The starting design is an 83-residue minibinder against the transposase of ISMdi14, an IS110 family element from Alphaproteobacteria. The target sequence may represent just one domain of that protein.

Target sequence: MDYFAGLDVSLEKTHVCVLDREGEIIAEAIAASTPEAIGETLDQAPACKVVVFETGRMAPMLYHGLAERGVPVVCIESRQAYQALKTLATHKTDRN

Starting design: MKTFNVELTAGEVAAGRKIAGEERKKLFAKLDELEAARQKIIATGKGFTEKDLAELNKMAAAPMNNLFLVLSLNHKLKALQQQ

Structure prediction before any mutation:
């Protein structure tokens, strides 16, 4: 079973979502916005083929730090894709 | 972010789900290609250069952007079918 993760990075905290191929969230966590904390969080989840976050001021540090830890990290520049990830995470409560 | 409200027929929802499902399969095949490219670099034993990281990121950007949109669309259409 293949998994991938989306990271919603803020200055201090990062929301980590692990999704399956159907787009179902199978794990979620909040980590400090450091390569170490995010990497440890990902280590506690199923192995991901790709880990994605949006380009921003934190991106160079996190990208290189995560890549050095062996995380298959990808940085994208699409606000629309990132809003779609947030929508998937929000629907976990299913209480519209 | 700009959103829209629109009426869809059951046939339109079903067709949209089929198209999104087919696109999802294609996009995951592209992620398999990305993984293969990563493994090829790992196999050199020399680590990732800045050029390697930029090339991998370039390969992944459009497929990942499209995948999130397709998954979100499929999720919404699935919810409509279950009403």
């Amino acid at each position: 079973m293949d998994y991938f993760a989306g990271l919603d990075v803020s200055l201090e905290k990062t929301h980590v979502c692990v999704l399956d191929r159907e787009g179902e969230i199978i794990a979620e966590a909040i980590a400090a916005s450091t390569p170490e904390a995010i990497g440890e969080t990902l280590d506690q989840a199923p192995a991901c083929k790709v880990v994605v976050f949006e380009t921003g001021r934190m991106a160079p540090m996190l990208y290189h730090g995560l890549a050095e830890r062996g995380v298959p990290v990808v940085c994208i520049e699409s606000r629309q894709a990132y809003q779609a990830l947030k929508t998937l995470a929000t629907h976990k409560t299913d209480r519209n | 972010m700009k959103t829209f409200n629109v009426e869809l027929t059951a046939g339109e929802v079903a067709a949209g789900r089929k198209i999104a499902g087919e696109e999802r399969k294609k996009l995951f095949a592209k992620l398999d290609e990305l993984e293969a490219a990563r493994q090829k670099i790992i196999a050199t034993g020399k680590g990732f250069t800045e050029k390697d990281l930029a090339e991998l990121n370039k390969m992944a950007a459009a497929p990942m952007n499209n995948l999130f949109l397709v998954l979100s669309l499929n999720h919404k259409l699935k919810a409509l079918q279950q009403q």

All structures and binding effects described here are computed, not measured.

The binder lays two helices against the target. Helix 2 supplies most of the interface: its Met64, Leu67, Phe68 and Leu71 gather around target Phe4, part of a hydrophobic surface that also includes Val50, Val52, Ile76, Ala81 and Leu85. Along the same helix, Glu50, Asn57, Asn65 and His75 make hydrogen bonds to the target. From helix 1, Phe28 lies against target Phe4 and Arg21, Arg38 rests on target Pro72, and Arg24 forms a salt bridge with target Glu22.

Each candidate is made from, and compared with, the best design so far, called the template.

## Candidate 1: F68R

Binder Phe68, on helix 2, sits among target Phe4, Val52, Ile76, Ala81 and Leu85. Arginine here is expected to hurt binding badly, and the mutation is dropped. No reliable placement of the binder emerges, but a likely cause is the cost of burying a charge among nonpolar side chains.

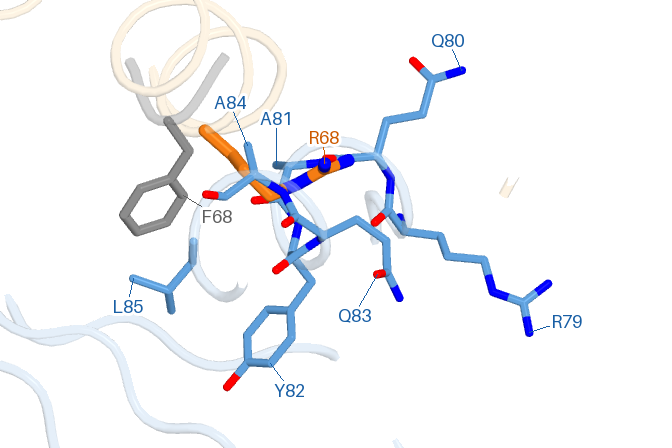
F68R laid onto the template's pose, with the old side chain gray, the new one orange and target residues, including Ala81, Ala84 and Leu85, blue. Dashes in these pictures mark polar contacts in a single prediction; only those that persist from model to model count as bonds in the text.

## Candidate 2: R38I

Arg38 reaches from binder helix 1 to target Pro72. The change to isoleucine is expected to hurt, so arginine stays. The resulting pose is uncertain; perhaps a short, branched side chain cannot span the distance to this target loop.

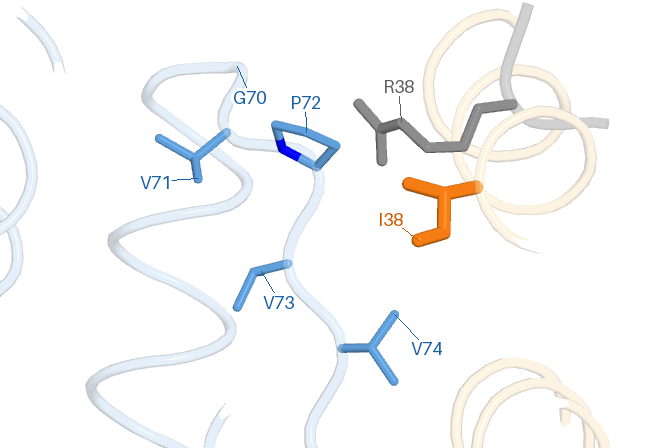
R38I beside target Gly70, Pro72 and Val74.

## Candidate 3: N57L

On binder helix 2, Asn57 lies against target Cys75 and hydrogen-bonds to its backbone. Leucine is expected to hurt greatly and is not kept. Its contacts cannot be read with confidence, but although similar in size it has no amide, and may leave a target backbone group covered without a partner.

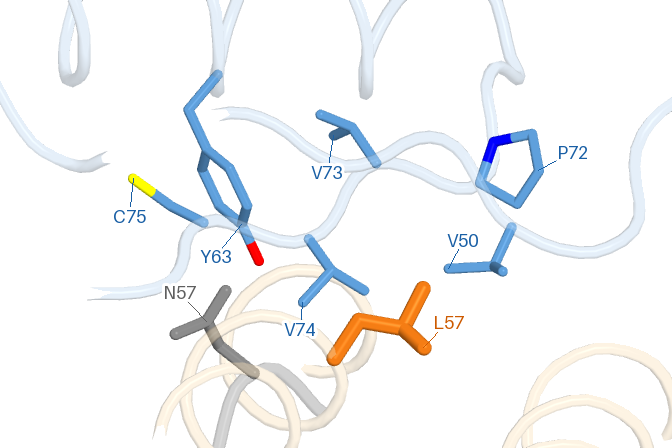
N57L overlaid on the template's pose, near target Tyr63, Val74 and Cys75.

## Candidate 4: G11E+I41R

Neither Gly11 nor Ile41, both on binder helix 1, keeps any consistent contact with the target. The pair is expected to make little difference, and the template stands. The new glutamate and arginine find no lasting target partner either, which probably explains why their charges are tolerated.

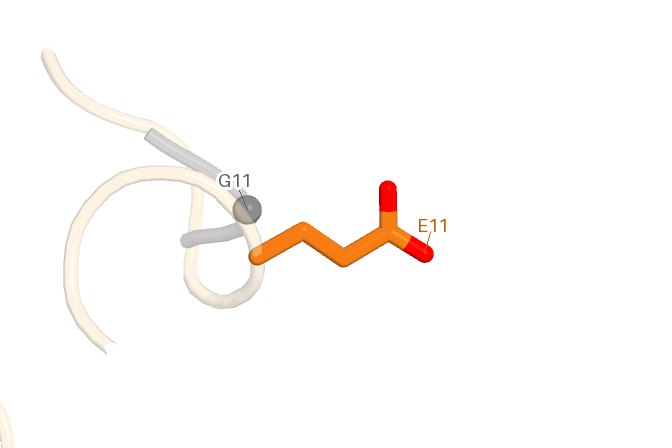
G11E, with no target residue near enough to be drawn.

## Candidate 5: M1F

Met1, in the loop at the binder's N-terminus, leans on target Gln83. Phenylalanine is expected to hurt severely, so methionine remains. The variant has no dependable pose, and the modest original contact does not explain so large an effect.

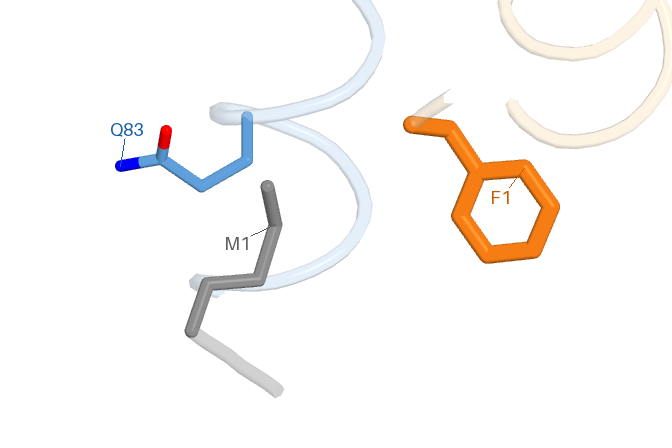
M1F placed on the template's pose, beside target Gln83.

## Candidate 6: D32K+L67V

Binder Asp32, on helix 1, only grazes target Arg21, while Leu67, on helix 2, presses against target Phe4. Together the mutations are expected to hurt a great deal, and both are discarded. How this candidate would sit is unclear. Lysine could be repelled by target Arg21, and valine could fall short of target Phe4, but the two effects cannot be separated.

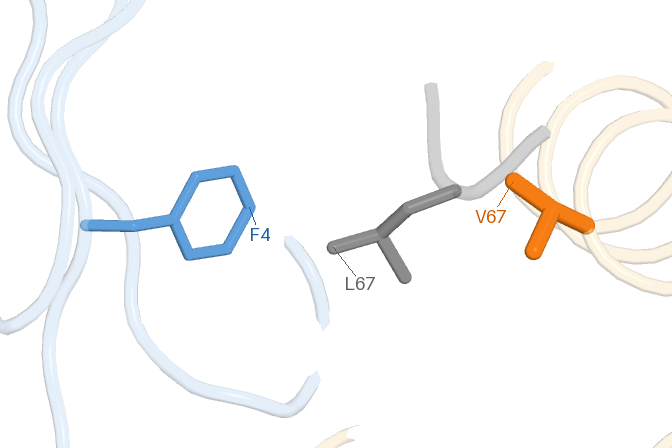
L67V superimposed on the template's pose, next to target Phe4.

## Candidate 7: F68L

Leucine replaces the ring of binder Phe68, which contacts target Phe4, Val52, Ile76, Ala81 and Leu85. This is expected to help, and F68L enters the template.

Leu68 retains target Phe4, Ala81 and Leu85 but no longer reaches Val52 or Ile76. Elsewhere, binder Leu31 meets target Val50, binder Asp32 forms a salt bridge with target Lys49, and binder Leu71 meets target Glu22. Binder Glu35 and His75 lose their packing against target Lys49 and His91, respectively. A smaller side chain that is still hydrophobic may let both helices settle more comfortably.

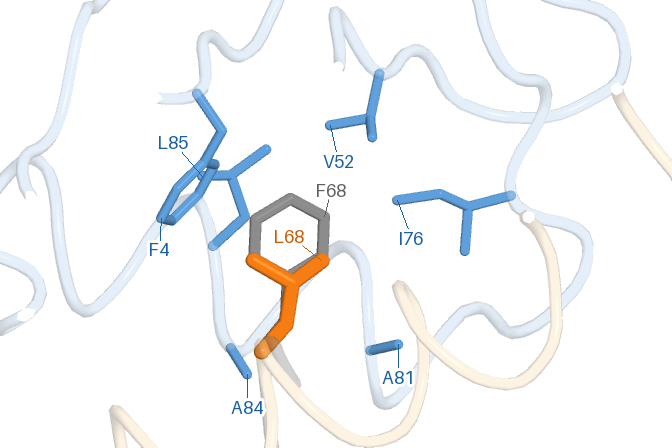
F68L among target Phe4, Val52, Ile76, Ala81 and Leu85.

## Candidate 8: M64F+S72I

On binder helix 2, Met64 covers target Phe4, Val50 and Val52, and Ser72 now just skims target Ala84 and Leu88. The combination is expected to hurt markedly and is set aside.

Phe64 trades target Val50 for Ile76, Ile72 sits against target Ala84 and Leu88, and binder Leu68 also picks up Ala84. Added hydrophobic contact therefore need not improve a prediction. The stiffer, bulkier side chains may fit less well, though neither can be blamed alone.

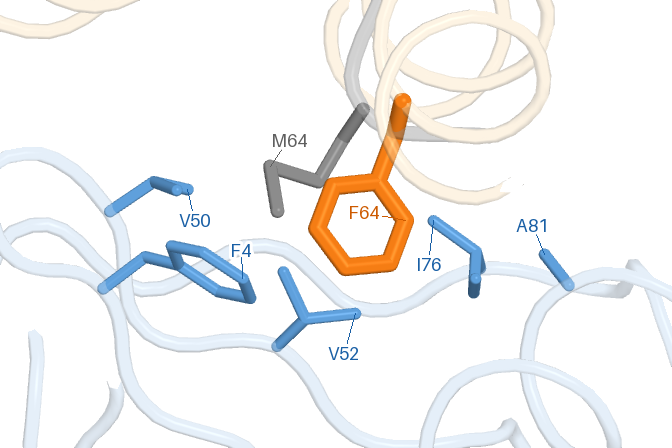
M64F with target Phe4, Val50, Val52 and Ile76.

## Candidate 9: D32H+F48I

Binder Asp32 now pairs with target Lys49, while lying near the similarly charged target Asp2. Phe48, in the loop between the binder's helices, brushes target Ala67. These mutations are expected to hurt heavily, and neither is retained. No trustworthy pose is available. Loss of the salt bridge is a plausible cause, but the loop mutation could contribute too.

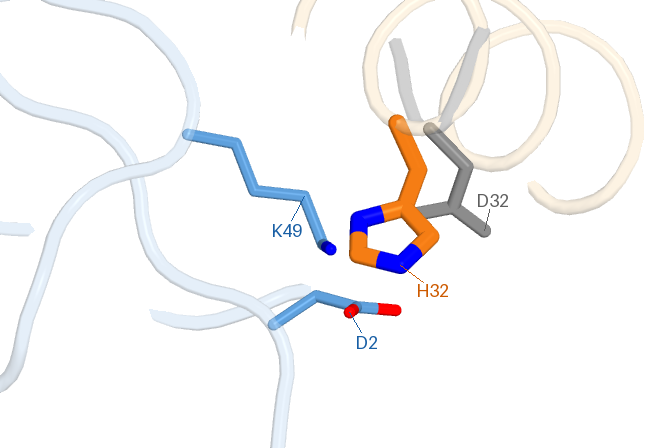
D32H laid onto the template's pose, near target Asp2 and Lys49.

## Candidate 10: E50Q

Near the start of binder helix 2, Glu50 rests against target His64 and hydrogen-bonds to it. Glutamine is expected to leave binding about the same, and the template keeps glutamate. Gln50 makes only glancing contact with the histidine, suggesting that this peripheral hydrogen bond adds little.

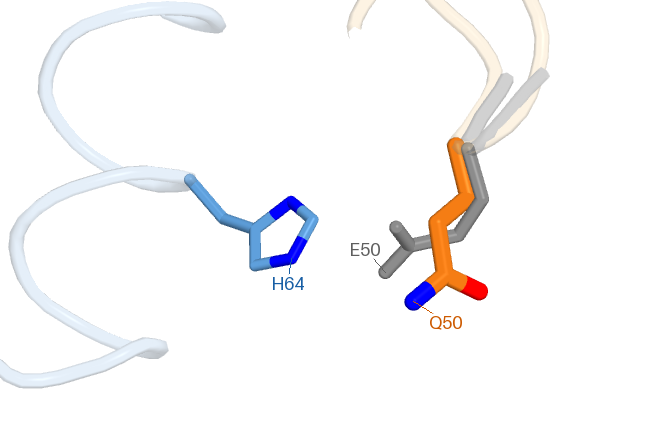
E50Q beside target His64.

## Candidate 11: F28W+H75Q

Phe28, on binder helix 1, contacts target Asp2, Phe4 and Arg21. His75, on helix 2, touches target Leu88 and hydrogen-bonds to the backbone of target Glu22. The two mutations together are expected to help, and both are carried forward.

Trp28 keeps the old ring's partners, extends to target Tyr3 and Lys49, and hydrogen-bonds to the backbone of target Arg21. Gln75 stays on Leu88 but loses the bond to Glu22. An indole offers a broader face and an NH donor, which plausibly suits this partly polar site, although the gain belongs to the pair.

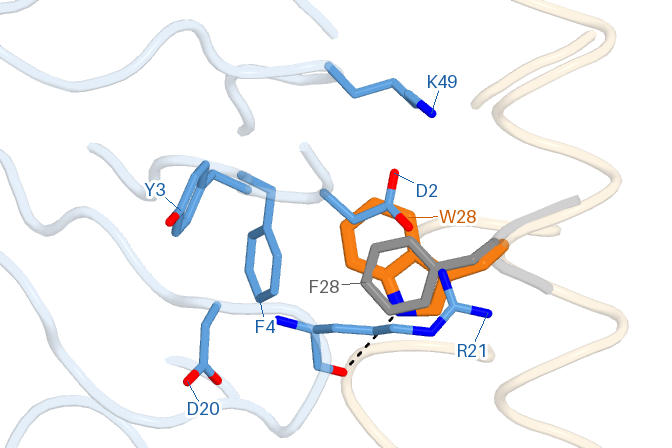
F28W with target Asp2, Tyr3, Phe4, Arg21 and Lys49.

## Candidate 12: A61D

Binder Ala61, on helix 2, is in faint contact with target Val74, Cys75 and Ile76. Aspartate is expected neither to help nor to hurt, and is not adopted. It only skirts target Cys75, Ile76 and Glu77, so its charge can probably stay in water. Among other shifts, binder Asp32 gains a salt bridge to target Arg21, while Trp28 loses target Asp2 and Tyr3.

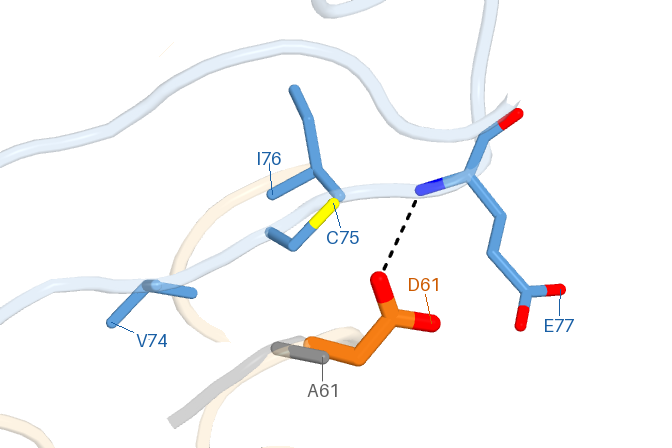
A61D alongside target Val74, Cys75, Ile76 and Glu77.

## Candidate 13: Q75F

Gln75, toward the end of binder helix 2, lies against target Leu88. No real change in binding is expected from phenylalanine, so glutamine stays. The ring reaches both Leu88 and His91 of the target, and binder Lys78 gains a salt bridge to target Glu24, while Trp28 again loses target Asp2 and Tyr3. Gains and losses may cancel, or this position may simply be permissive.

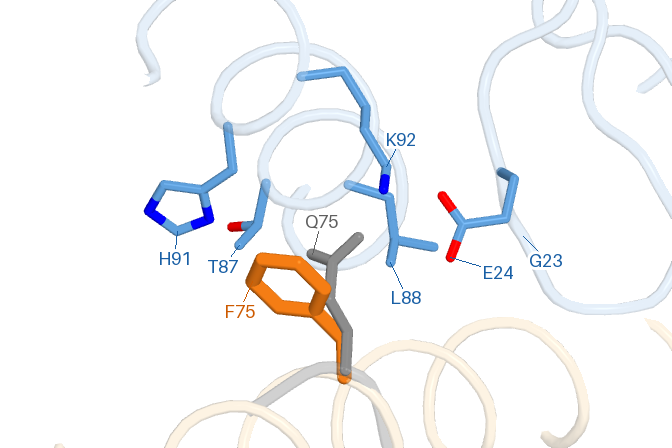
Q75F near target Glu24, Leu88 and His91.

## Candidate 14: L68R

Binder Leu68 nestles against target Phe4, Ala81 and Leu85. Swapping it for arginine is expected to hurt sharply, and leucine is retained. Arg68 gives up those partners for target Ala84, and binder Met1, Asn65 and Leu69 each lose packing against the same target helix. As with F68R, the likely problem is a charge that this hydrophobic patch cannot accommodate.

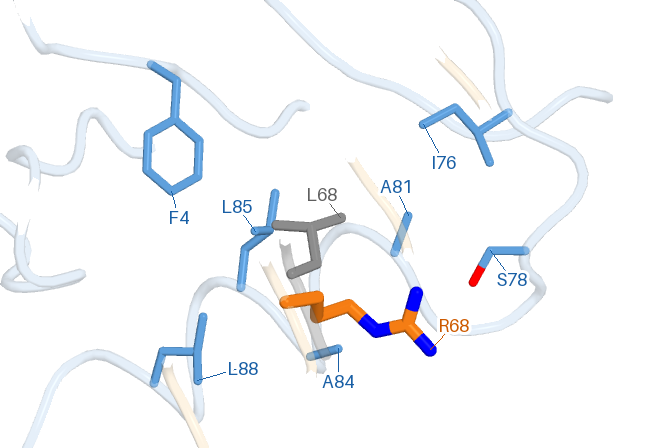
L68R with target Phe4, Ala81, Ala84 and Leu85.

## Candidate 15: D32L

This mutation alone replaces binder Asp32, the partner of target Lys49 and neighbor of target Asp2. It is expected to hurt substantially, so the template is unchanged. The binder cannot be placed with confidence. Leucine roughly matches aspartate in shape but has no charge, which points to the carboxylate as the useful feature.

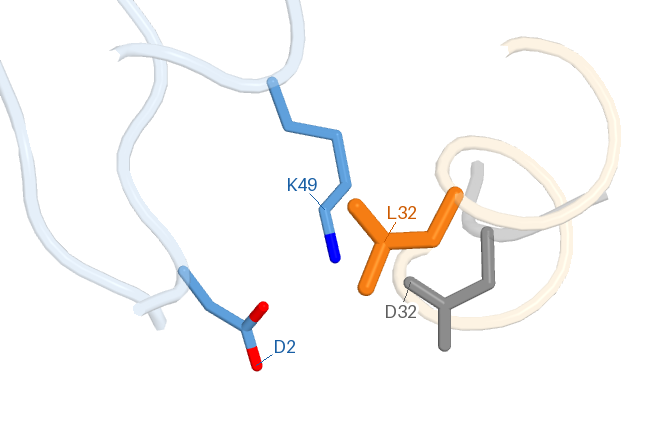
D32L overlaid on the template's pose, with target Asp2 and Lys49.

## Candidate 16: D32A

Here binder Asp32, salt-bridged to target Lys49, is trimmed to a methyl side chain. Alanine too is expected to hurt badly and is rejected. It holds no consistent target contact, the binder shifts, and binder Leu53 comes off target Tyr63. Since both small and larger nonpolar replacements fare poorly, the missing salt bridge is a likelier explanation than crowding.

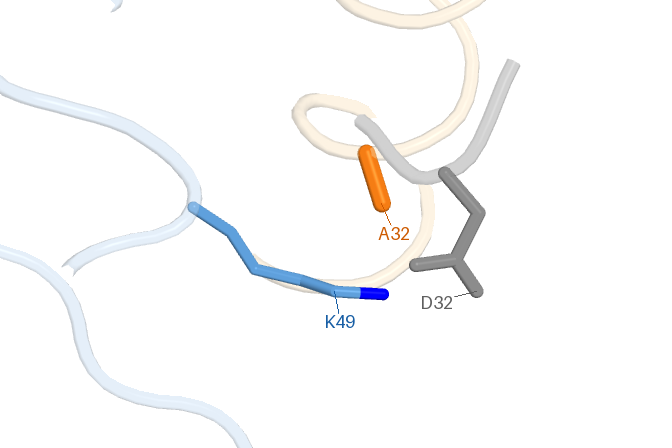
D32A near target Lys49.

## Candidate 17: K78E

Lys78, late in binder helix 2, has only marginal contact with target Glu24. Reversing its charge is expected to be roughly neutral, and lysine stays. Glu78 brings a negative charge close to that of Glu24, but water probably screens the repulsion at this edge of the interface.

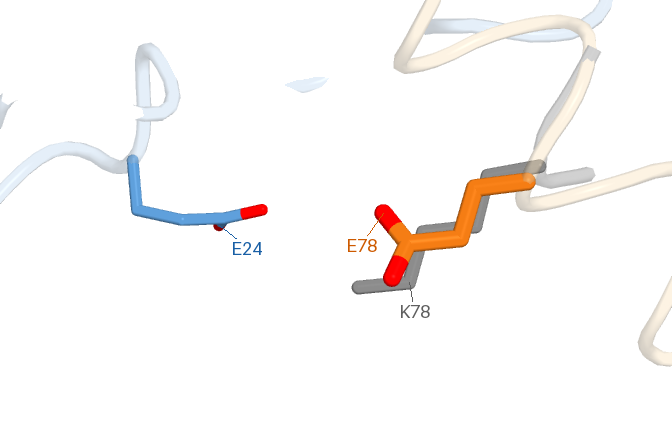
K78E beside target Glu24.

## Candidate 18: L34Y

From binder helix 1, Leu34 scarcely reaches target Val50. Tyrosine is expected to help, and it joins the template. Tyr34 lies against target Val50, Pro72 and Val74, so the longer aromatic side chain seems to cover nonpolar surface that leucine could not. The salt bridge between binder Arg24 and target Glu22 is lost, apparently at an affordable cost.

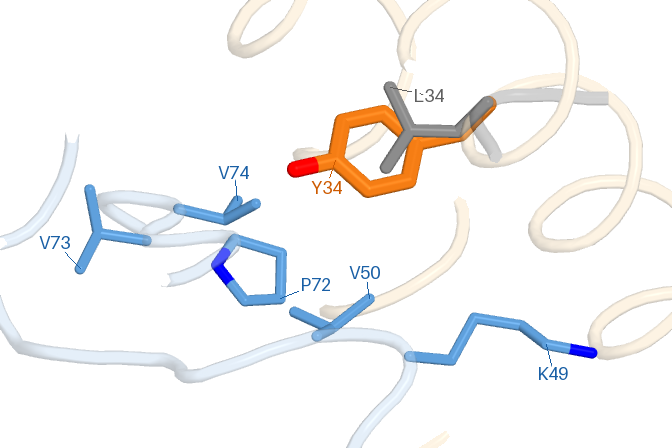
L34Y with target Val50, Pro72 and Val74.

## Candidate 19: N65T

Binder Asn65, midway along helix 2, hydrogen-bonds to target Ser78 and touches target Ala81. With threonine, binding is expected to stay much as it is, and the mutation is not taken up. Thr65 keeps the Ala81 contact without the hydrogen bond, which suggests that the bond is dispensable.

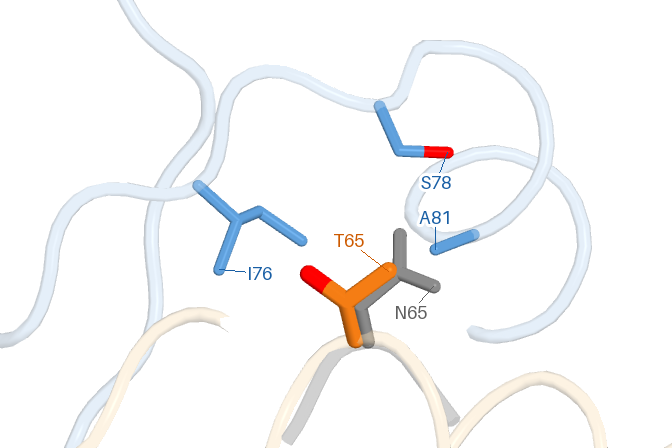
N65T near target Ile76, Ser78 and Ala81.

## The resulting design

The best design overall is candidate 18, which carries F28W+L34Y+F68L+H75Q and is predicted to bind far better than the starting design.

Its sequence: MKTFNVELTAGEVAAGRKIAGEERKKLWAKLDEYEAARQKIIATGKGFTEKDLAELNKMAAAPMNNLLLVLSLNQKLKALQQQ

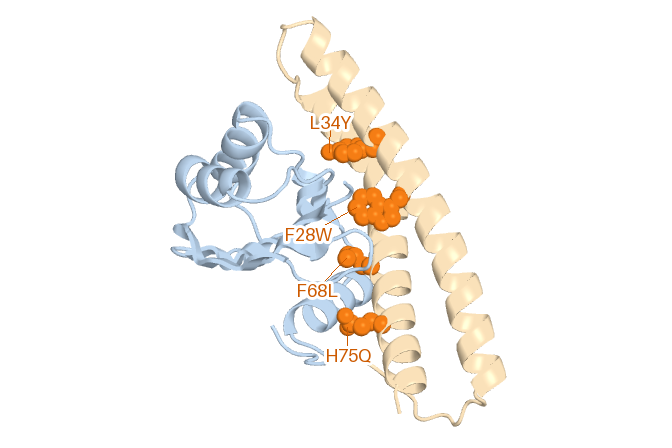
The whole final complex, with the target pale blue, the binder pale orange and the side chains that differ from the start as orange spheres.

## What this target wants from a binder

The predictions favor a hydrophobic center of well-fitted, moderately sized side chains. Binder Met64, Leu68 and Leu71 cover target Phe4 and its surroundings. At binder position 68, leucine is preferred to phenylalanine, and arginine is strongly disfavored. Enlarging positions 64 and 72 together is also costly.

On helix 1, the predictions favor large aromatics flanking that center. Binder Tyr34 spans target Val50, Pro72 and Val74. Binder Trp28, introduced only alongside Gln75, combines broad packing with a hydrogen bond to the target backbone at Arg21.

Certain polar binder residues appear worth preserving: Asp32 for its salt bridge with target Lys49, Asn57 for its bond to the backbone of target Cys75, and Arg38, which in the final model lies on target Pro72 and bonds to the backbone of Gly70. Nonpolar replacements at each are expected to hurt, as is phenylalanine in place of binder Met1, for reasons that remain unclear.

Binder positions 11, 41, 50, 61, 65, 75 and 78 tolerate the mutations tried, even where a hydrogen bond disappears or a charge reverses. The predictions thus allow freedom at these sites, while favoring a binder that keeps its polar anchors and holds charge away from the patch around target Phe4.